# Mutating a helical minibinder against an RloB domain-containing protein

The starting design is a 76-residue helical minibinder with no settled position on its target, an RloB domain-containing protein from Gallaecimonas xiamenensis. Every structure here is computed, and every verdict on binding comes from a prediction about the interface, not from a measurement.

Target sequence: MAFQRRKRFIKETLLLVGEGFSEKAFLSLLKTYFSNGNYKISVVTAKGKGPSNVIDHAISTKRHNGHNYCLALLDTDLPWPKSKVQNAEKEGVTLVPSTPCLEGLILKIMNRRVPTTNNECKDVVHPLLKGAPCDRESYERLLSKEIIEDRMIDIPELKSIVDKIRG

Starting design: SPDVREAEEAAREVARLYEEDKEDDSMRVLKEGAKKFRDSLEAVRKMKELLKKYGMPEDFIDEMDYEIRKIKKRQQ

The two are predicted to dock like this:
């Protein structure tokens, strides 16, 4: 019987970027549910507000750390500057929308009406969390893995994140 | 009042840490401040006001709003 030396494979890395801590918490929950070990997955927040800053931060962090793949979750309540979208595409950063914001995507997952403003979405979702909006556990109590698996069939932006995490 | 002054100091510390890219520390100080002032609506509202003024992420505002809701619920 011949022993082969254990080979060390450099595991590919995936960077997930949220605008703030609520998005980080949500992305961290998805990582917990759907990571299968194909990637080393990092979840970070962007510095600054708005789509330009999130995109710039995602590109800069991907480049600086040498990540193989990067996905940024972006609110759609403000327009995404065309030049920034083009730069993200050039640099291999996938942009995923949440409409109008994270809480809108959560309502969509819950199969509820999605108000048009960020504040309206937050007013509906935050009382349902039964916890702080920056805590991953708040989202875990609200959104089971099974609910997300069912709803992603009908929610392309959610499916995009989950498929990326799975590898 | 002493609570309001301490809330002002906490808000400045959160902003300083955030601008220094110490994200986990900034959130920790925010949560500690909110907990310290959990019975003072005035202090929590002042902290929220300053965080908005400093241009901090909406998530910090959402966290303070959560604390305000807890205070109001307890006072019913």
């Amino acid at each position: 019987m011949a022993f082969q030396r254990r080979k060390r494979f450099i595991k590919e890395t995936l960077l997930l970027v949220g605008e703030g801590f609520s998005e980080k918490a949500f992305l961290s929950l998805l990582k917990t549910y759907f990571s299968n070990g194909n990637y080393k997955i990092s979840v970070v927040t962007a510095k600054g507000k708005g789509p330009s800053n999130v995109i710039d931060h995602a590109i800069s962090t991907k480049r600086h750390n040498g990540h193989n793949y990067c996905l940024a979750l972006l609110d759609t309540d403000l327009p995404w500057p065309k030049s920034k979208v083009q730069n993200a595409e050039k640099e291999g950063v996938t942009l995923v929308p949440s409409t109008p914001c994270l809480e809108g995507l959560i309502l969509k997952i819950m199969n509820r009406r999605v108000p048009t403003t960020n504040n309206e979405c937050k007013d509906v979702v935050h009382p349902l969390l039964k916890g702080a909006p920056c805590d991953r556990e708040s989202y875990e109590r609200l959104l089971s893995k099974e609910i997300i698996e069912d709803r992603m069939i009908d929610i392309p932006e959610l499916k995009s994140i989950v498929d990326k995490i799975r590898g | 009042s002493p609570d309001v002054r301490e809330a002002e100091e906490a808000a400045r510390e959160v902003a300083r840490l955030y601008e220094e890219d110490k994200e986990d520390d900034s959130m920790r100080v925010l949560k500690e401040g909110a907990k310290k002032f959990r019975d003072s609506l005035e202090a929590v509202r002042k902290m929220k006001e300053l965080l908005k003024k400093y241009g901090m992420p909406e998530d910090f505002i959402d966290e303070m709003d959560y604390e305000i809701r807890k205070i109001k619920k307890r006072q019913q």

Each design adds mutations to the parent sequence, meaning the best design so far. Mutations always refer to the binder.

## Helices 2 and 4 and the loops before them

The first design makes E23F and D24E in helix 2, trading one acid for an aromatic ring and lengthening its neighbor. Neither old residue has known partners, since the parent's position is uncertain. Predicted affinity is lower, and the binder remains unsettled, so contacts cannot explain the drop.

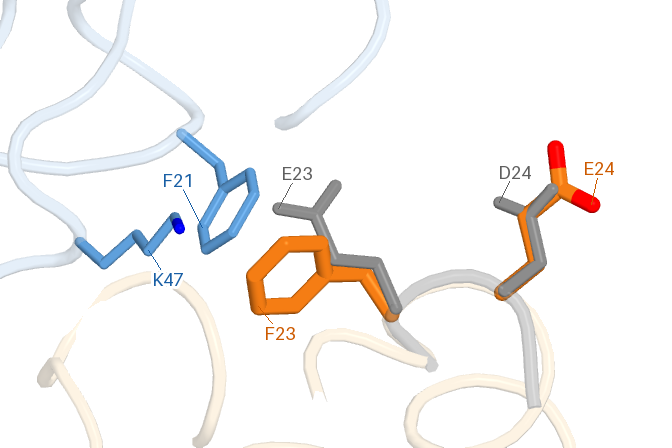
E23F and D24E near target Phe21 and Lys47, with the old binder laid onto the new pose, old side chains in gray, new ones in orange and target residues in blue. Here and below, any dashes link polar atoms that lie close in one sampled model; the description keeps to bonds found in a majority of the models.

M56Q, D59Q and Y66V replace a loop methionine and, in helix 4, an acid and an aromatic residue, none with assignable contacts. This design has lower predicted affinity and no reliable pose. Losing the nonpolar surface of Met56 and Tyr66 might contribute.

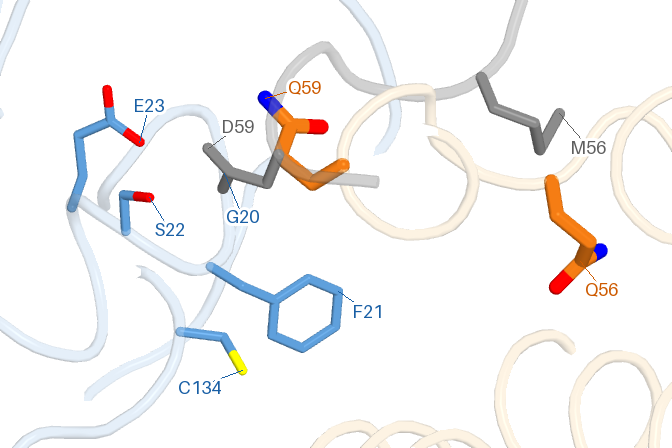
D59Q and M56Q with target Gly20, Phe21, Ser22, Glu23 and Cys134.

D59N and E63D are gentler changes to unplaced acids in helix 4, neutralizing Asp59 and shortening Glu63. Predicted affinity falls, and the model still cannot say where the binder sits.

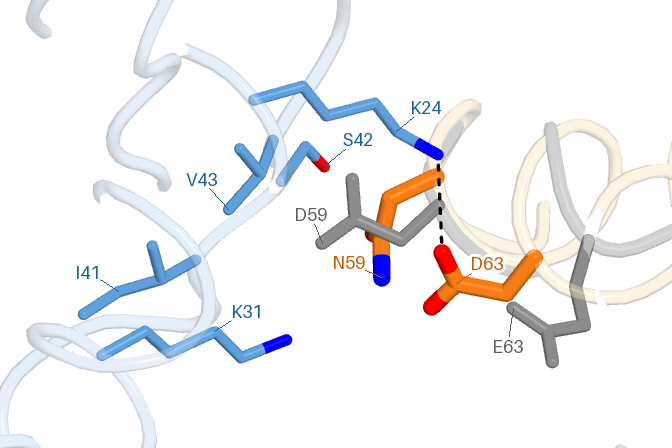
D59N and E63D near target Lys24, Lys31 and Ser42, with the old binder overlaid on the new pose.

E23D shortens an acid in helix 2, M27F puts a ring one turn along, and D59L makes a helix 4 position hydrophobic. The old partners are unknown. The combination comes out lower in predicted affinity, and its greasier surface yields no dependable interface.

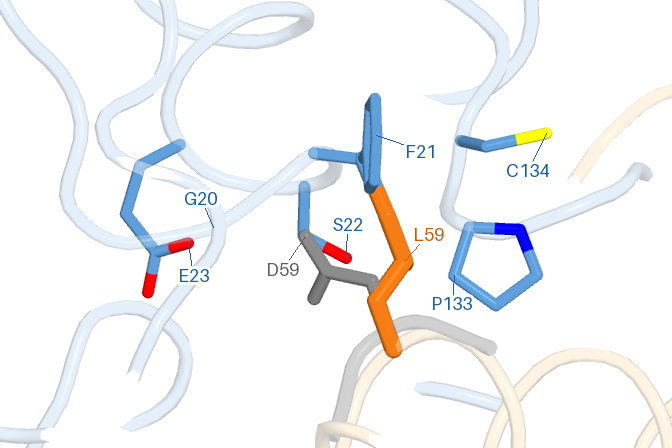
D59L with target Gly20, Phe21, Ser22, Pro133 and Cys134.

Next, D21W places tryptophan in the loop before helix 2, while F60I and R69S shrink helix 4 side chains whose contacts are undefined. Again predicted affinity is lower. With the pose in doubt, no single mutation can be blamed.

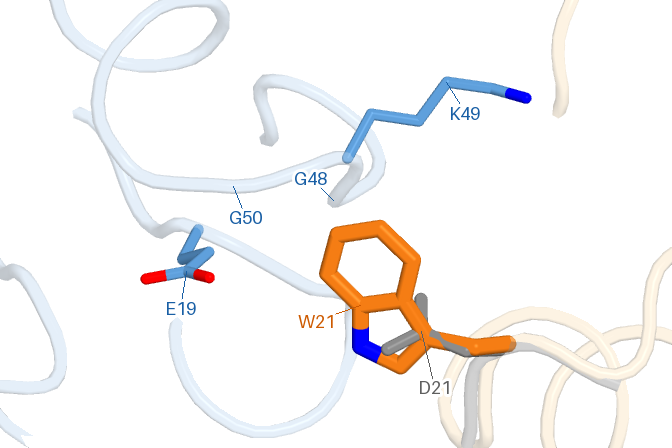
D21W near target Glu19, Gly48, Lys49 and Gly50, with the old binder superimposed on the new pose.

## The acids of helix 4

D62N and E63Q turn adjacent acids, both without established partners, into amides of nearly the same shape. The result is lower predicted affinity and an uncertain placement. Removing negative charge here is evidently not enough to seat the binder.

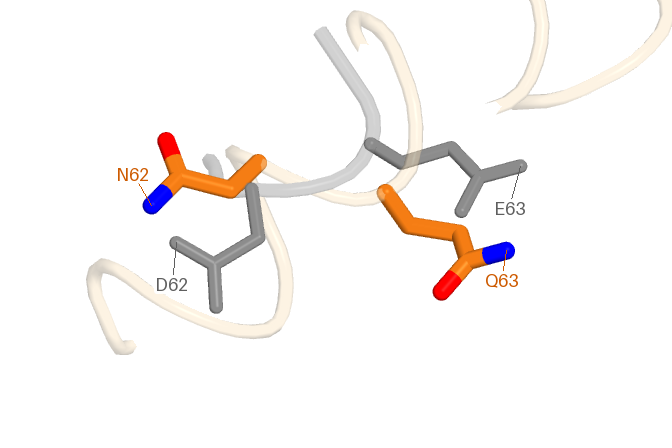
D62N and E63Q, with the old binder laid onto the new pose and no target residue close enough to draw.

D21W returns alongside D59Y, so large aromatics replace unplaced aspartates in the loop and helix 4. Predicted affinity drops. Such rings can anchor an interface when they find a matching surface, but no trustworthy pose emerges here.

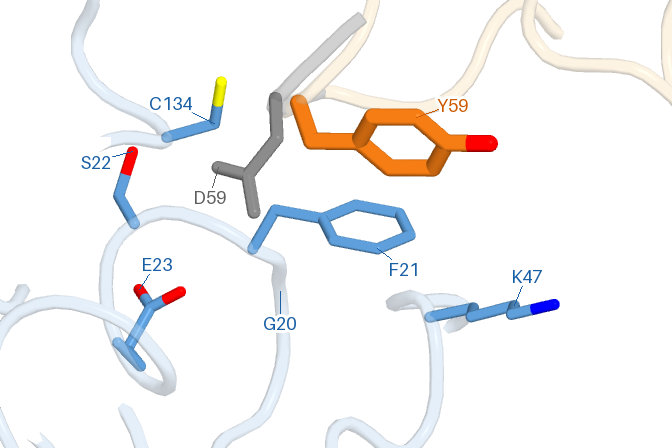
D59Y with target Gly20, Phe21, Ser22, Lys47 and Cys134.

D59I and E63Q remove charges one helical turn apart, where the parent has no defined contacts. This pair also lowers predicted affinity and leaves the binder adrift. Every replacement of Asp59 so far has accompanied a loss, though always with other mutations.

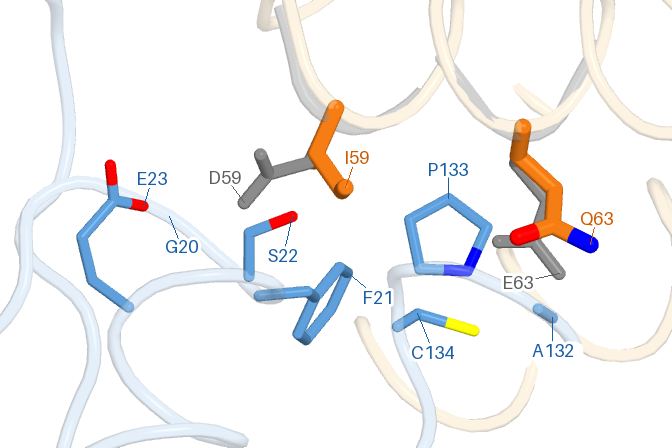
D59I and E63Q with target Phe21, Ser22, Ala132, Pro133 and Cys134.

E58K, D62P and R69M reverse one charge on helix 4 and remove others, all at positions with unknown partners. Predicted affinity is lower, with the pose unresolved. Proline lacks the backbone NH that a helix uses for hydrogen bonding, so Pro62 may disturb the fold.

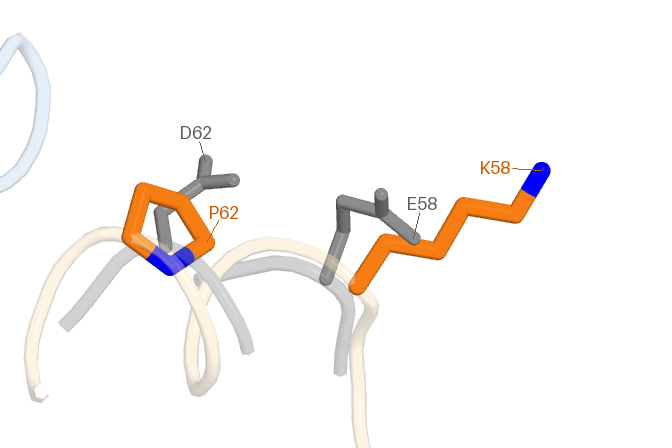
D62P and E58K, with the old binder overlaid on the new pose and no target residue within drawing range.

## Positions along helices 1, 2 and 4

Y18F removes a hydroxyl and E19K reverses a charge in helix 1, while D62N neutralizes helix 4's Asp62. None of the old contacts can be specified. The design falls below the parent in predicted affinity, and there is no reliable interface to show why.

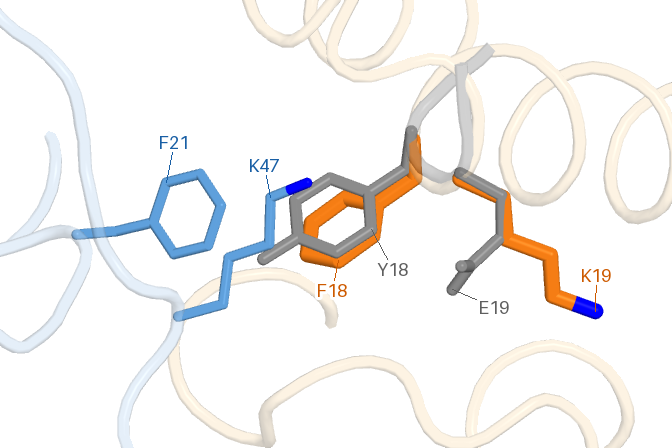
Y18F and E19K near target Phe21 and Lys47, with the old binder superimposed on the new pose.

E58Q and R69Y exchange opposite charges on helix 4, neither with a known partner, for an amide and an aromatic ring. Predicted affinity goes down and placement stays doubtful. The starting design remains the parent sequence.

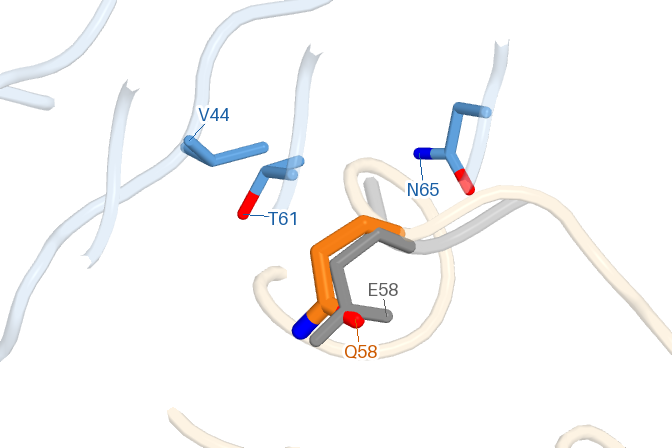
E58Q near target Val44, Thr61 and Asn65, with the old binder laid onto the new pose.

R12A in helix 1 and E23A in helix 2 cut long, charged side chains with undetermined contacts down to methyl groups. Predicted affinity is far higher, the binder takes up a defined pose, and this becomes the parent sequence.

Ala23 rests against the target's Phe21 and Lys47, while Ala12 makes no lasting contact. A small, nonpolar residue at 23 plausibly lets helix 2 approach the target's ring closely, which would fit the earlier losses with phenylalanine and aspartate there. Alanine also favors helices, however, and the share owed to each mutation is unknown.

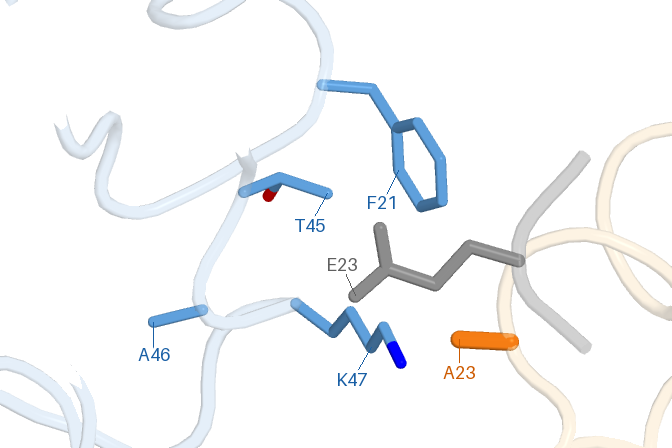
E23A with target Phe21, Thr45, Ala46 and Lys47.

## Position 31, position 63 and the region around Asp21

K31R and E63V come next. In helix 2, Lys31 forms a salt bridge with the target's Asp135. In helix 4, Glu63 lies against target Cys134 and hydrogen-bonds to its backbone. The pair raises predicted affinity, and both mutations are carried forward.

Arg31 keeps the salt bridge and also touches Cys134. Val63 gives up the hydrogen bond and nestles against Pro133 and Cys134, a largely nonpolar patch that probably suits valine better than an acid or amide. Either mutation could drive the gain. It comes even though binder Met27 loses touch with Cys134 and binder Asp59 loses its hydrogen bonding to target Ser22.

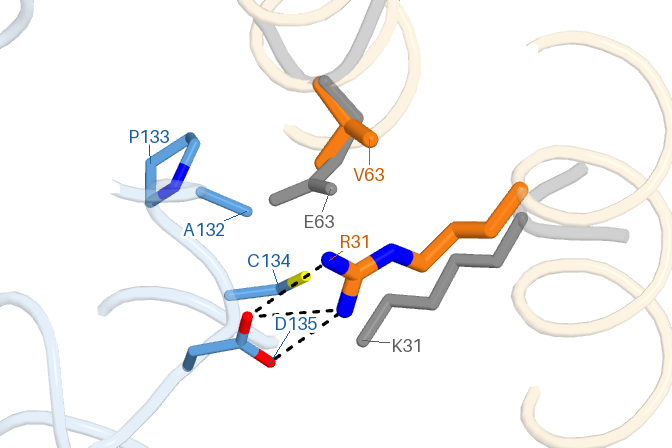
E63V and K31R with target Ala132, Pro133, Cys134 and Asp135.

D21N neutralizes a loop residue that only grazes target Lys47, and R31Y replaces the arginine that meets Cys134 and pairs with Asp135. Predicted affinity is far lower, so the parent stays.

Asn21 still just brushes Lys47. Tyr31 leans on Ala132 and hydrogen-bonds to Asp135, but cannot form a salt bridge. That lost charge pairing is the likeliest cause, although D21N is not tested alone. Binder Asp59 regains its hydrogen bonding to Ser22, but also comes near the like charge of the target's Glu23.

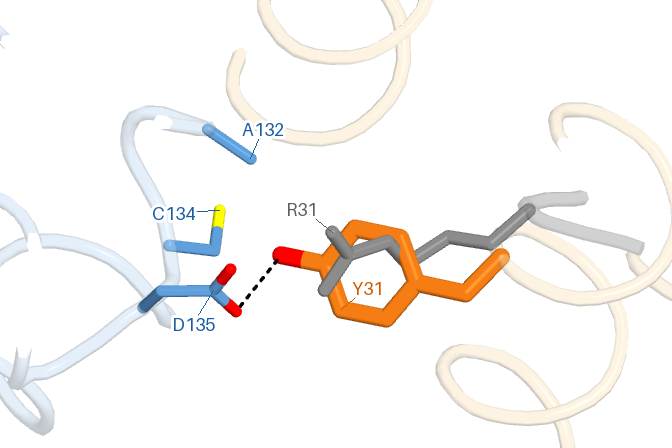
R31Y with target Ala132, Cys134 and Asp135.

D21W, D24V and D62E replace aspartates in the loop, helix 2 and helix 4. Asp21 and Asp24 have only glancing contact with target Lys47 and Phe21, respectively. Asp62 lies against Lys122 and His126 and forms a salt bridge with Lys122, close to the like-charged Glu103. Here predicted affinity drops steeply, and the mutations are discarded.

The defined pose is lost, leaving no new contacts to read. Glutamate keeps the charge at 62, but its extra reach might upset the pairing with Lys122 or crowd Glu103. The bulk of Trp21 or the weaker helix preference of Val24 could also be responsible.

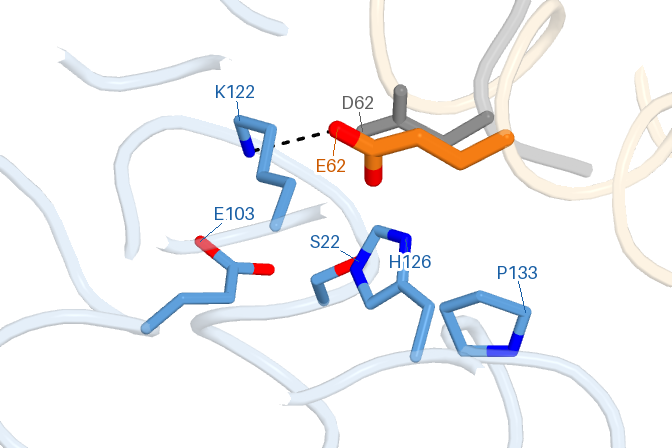
D62E with target Ser22, Glu103, Lys122, His126 and Pro133.

## The rim of the interface and beyond

F37L in helix 2 and R45Q in helix 3 alter residues with no persistent target contact. E58S, at the start of helix 4, shortens an acid that skims target Asn119 and Lys122. Predicted affinity is higher, and all three mutations are kept.

Leu37 and Gln45 still make no steady contact, and Ser58 only skims Lys122. The neighboring binder residue Pro57 now settles against target Gly48. A subtle shift in how the binder sits may be at work, but the mutated residues' own contacts do not explain the gain.

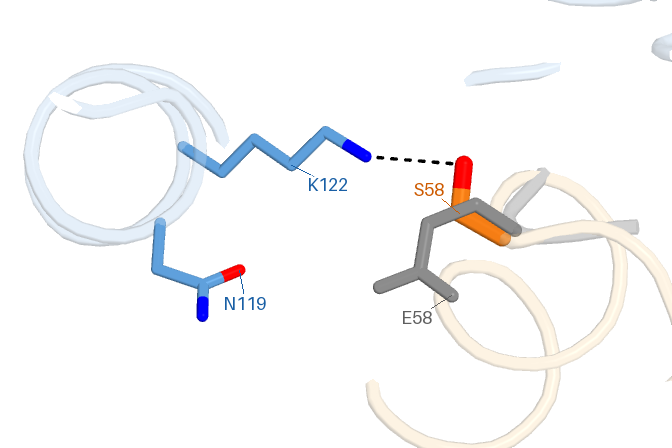
E58S with target Asn119 and Lys122.

## The whole interface

That design is the best overall. It carries R12A, E23A, K31R, F37L, R45Q, E58S and E63V, and has far higher predicted affinity than the start, with a confidently modelled interface.

Final design: SPDVREAEEAAAEVARLYEEDKADDSMRVLREGAKKLRDSLEAVQKMKELLKKYGMPSDFIDVMDYEIRKIKKRQQ

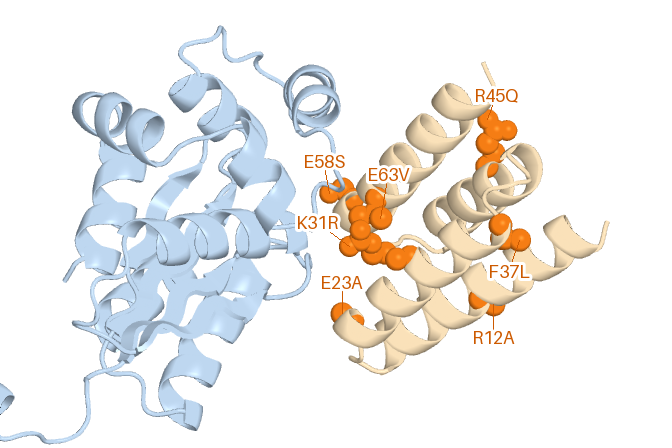
The final complex, with the target in pale blue, the binder in pale orange and side chains that differ from the start as orange spheres.

The predictions favor a binder that covers two largely nonpolar features of this target. The first is Phe21, met by binder Ala23, Met27 and Phe60, with a small, uncharged side chain apparently preferred at 23. The second is the loop from Gly131 to Cys134, covered by a compact hydrophobic residue, Val63, and an aromatic one, Tyr66.

Polar contacts flank these patches. The models favor a positive side chain at 31, here arginine, facing target Asp135, and a short acid at 62 facing Lys122. Binder Tyr18 hydrogen-bonds to the backbone of Lys47 and rests on Lys49, Asp59 touches Gly20 and hydrogen-bonds to the backbone of Phe21, and Pro57 lies against Gly48.

The predictions argue against bulk or negative charge at 23, loss of the positive charge at 31, tryptophan at 21, and casual replacement of Asp59 or Asp62. These remain inferences, because every design changes several residues at once and many have no reliable pose.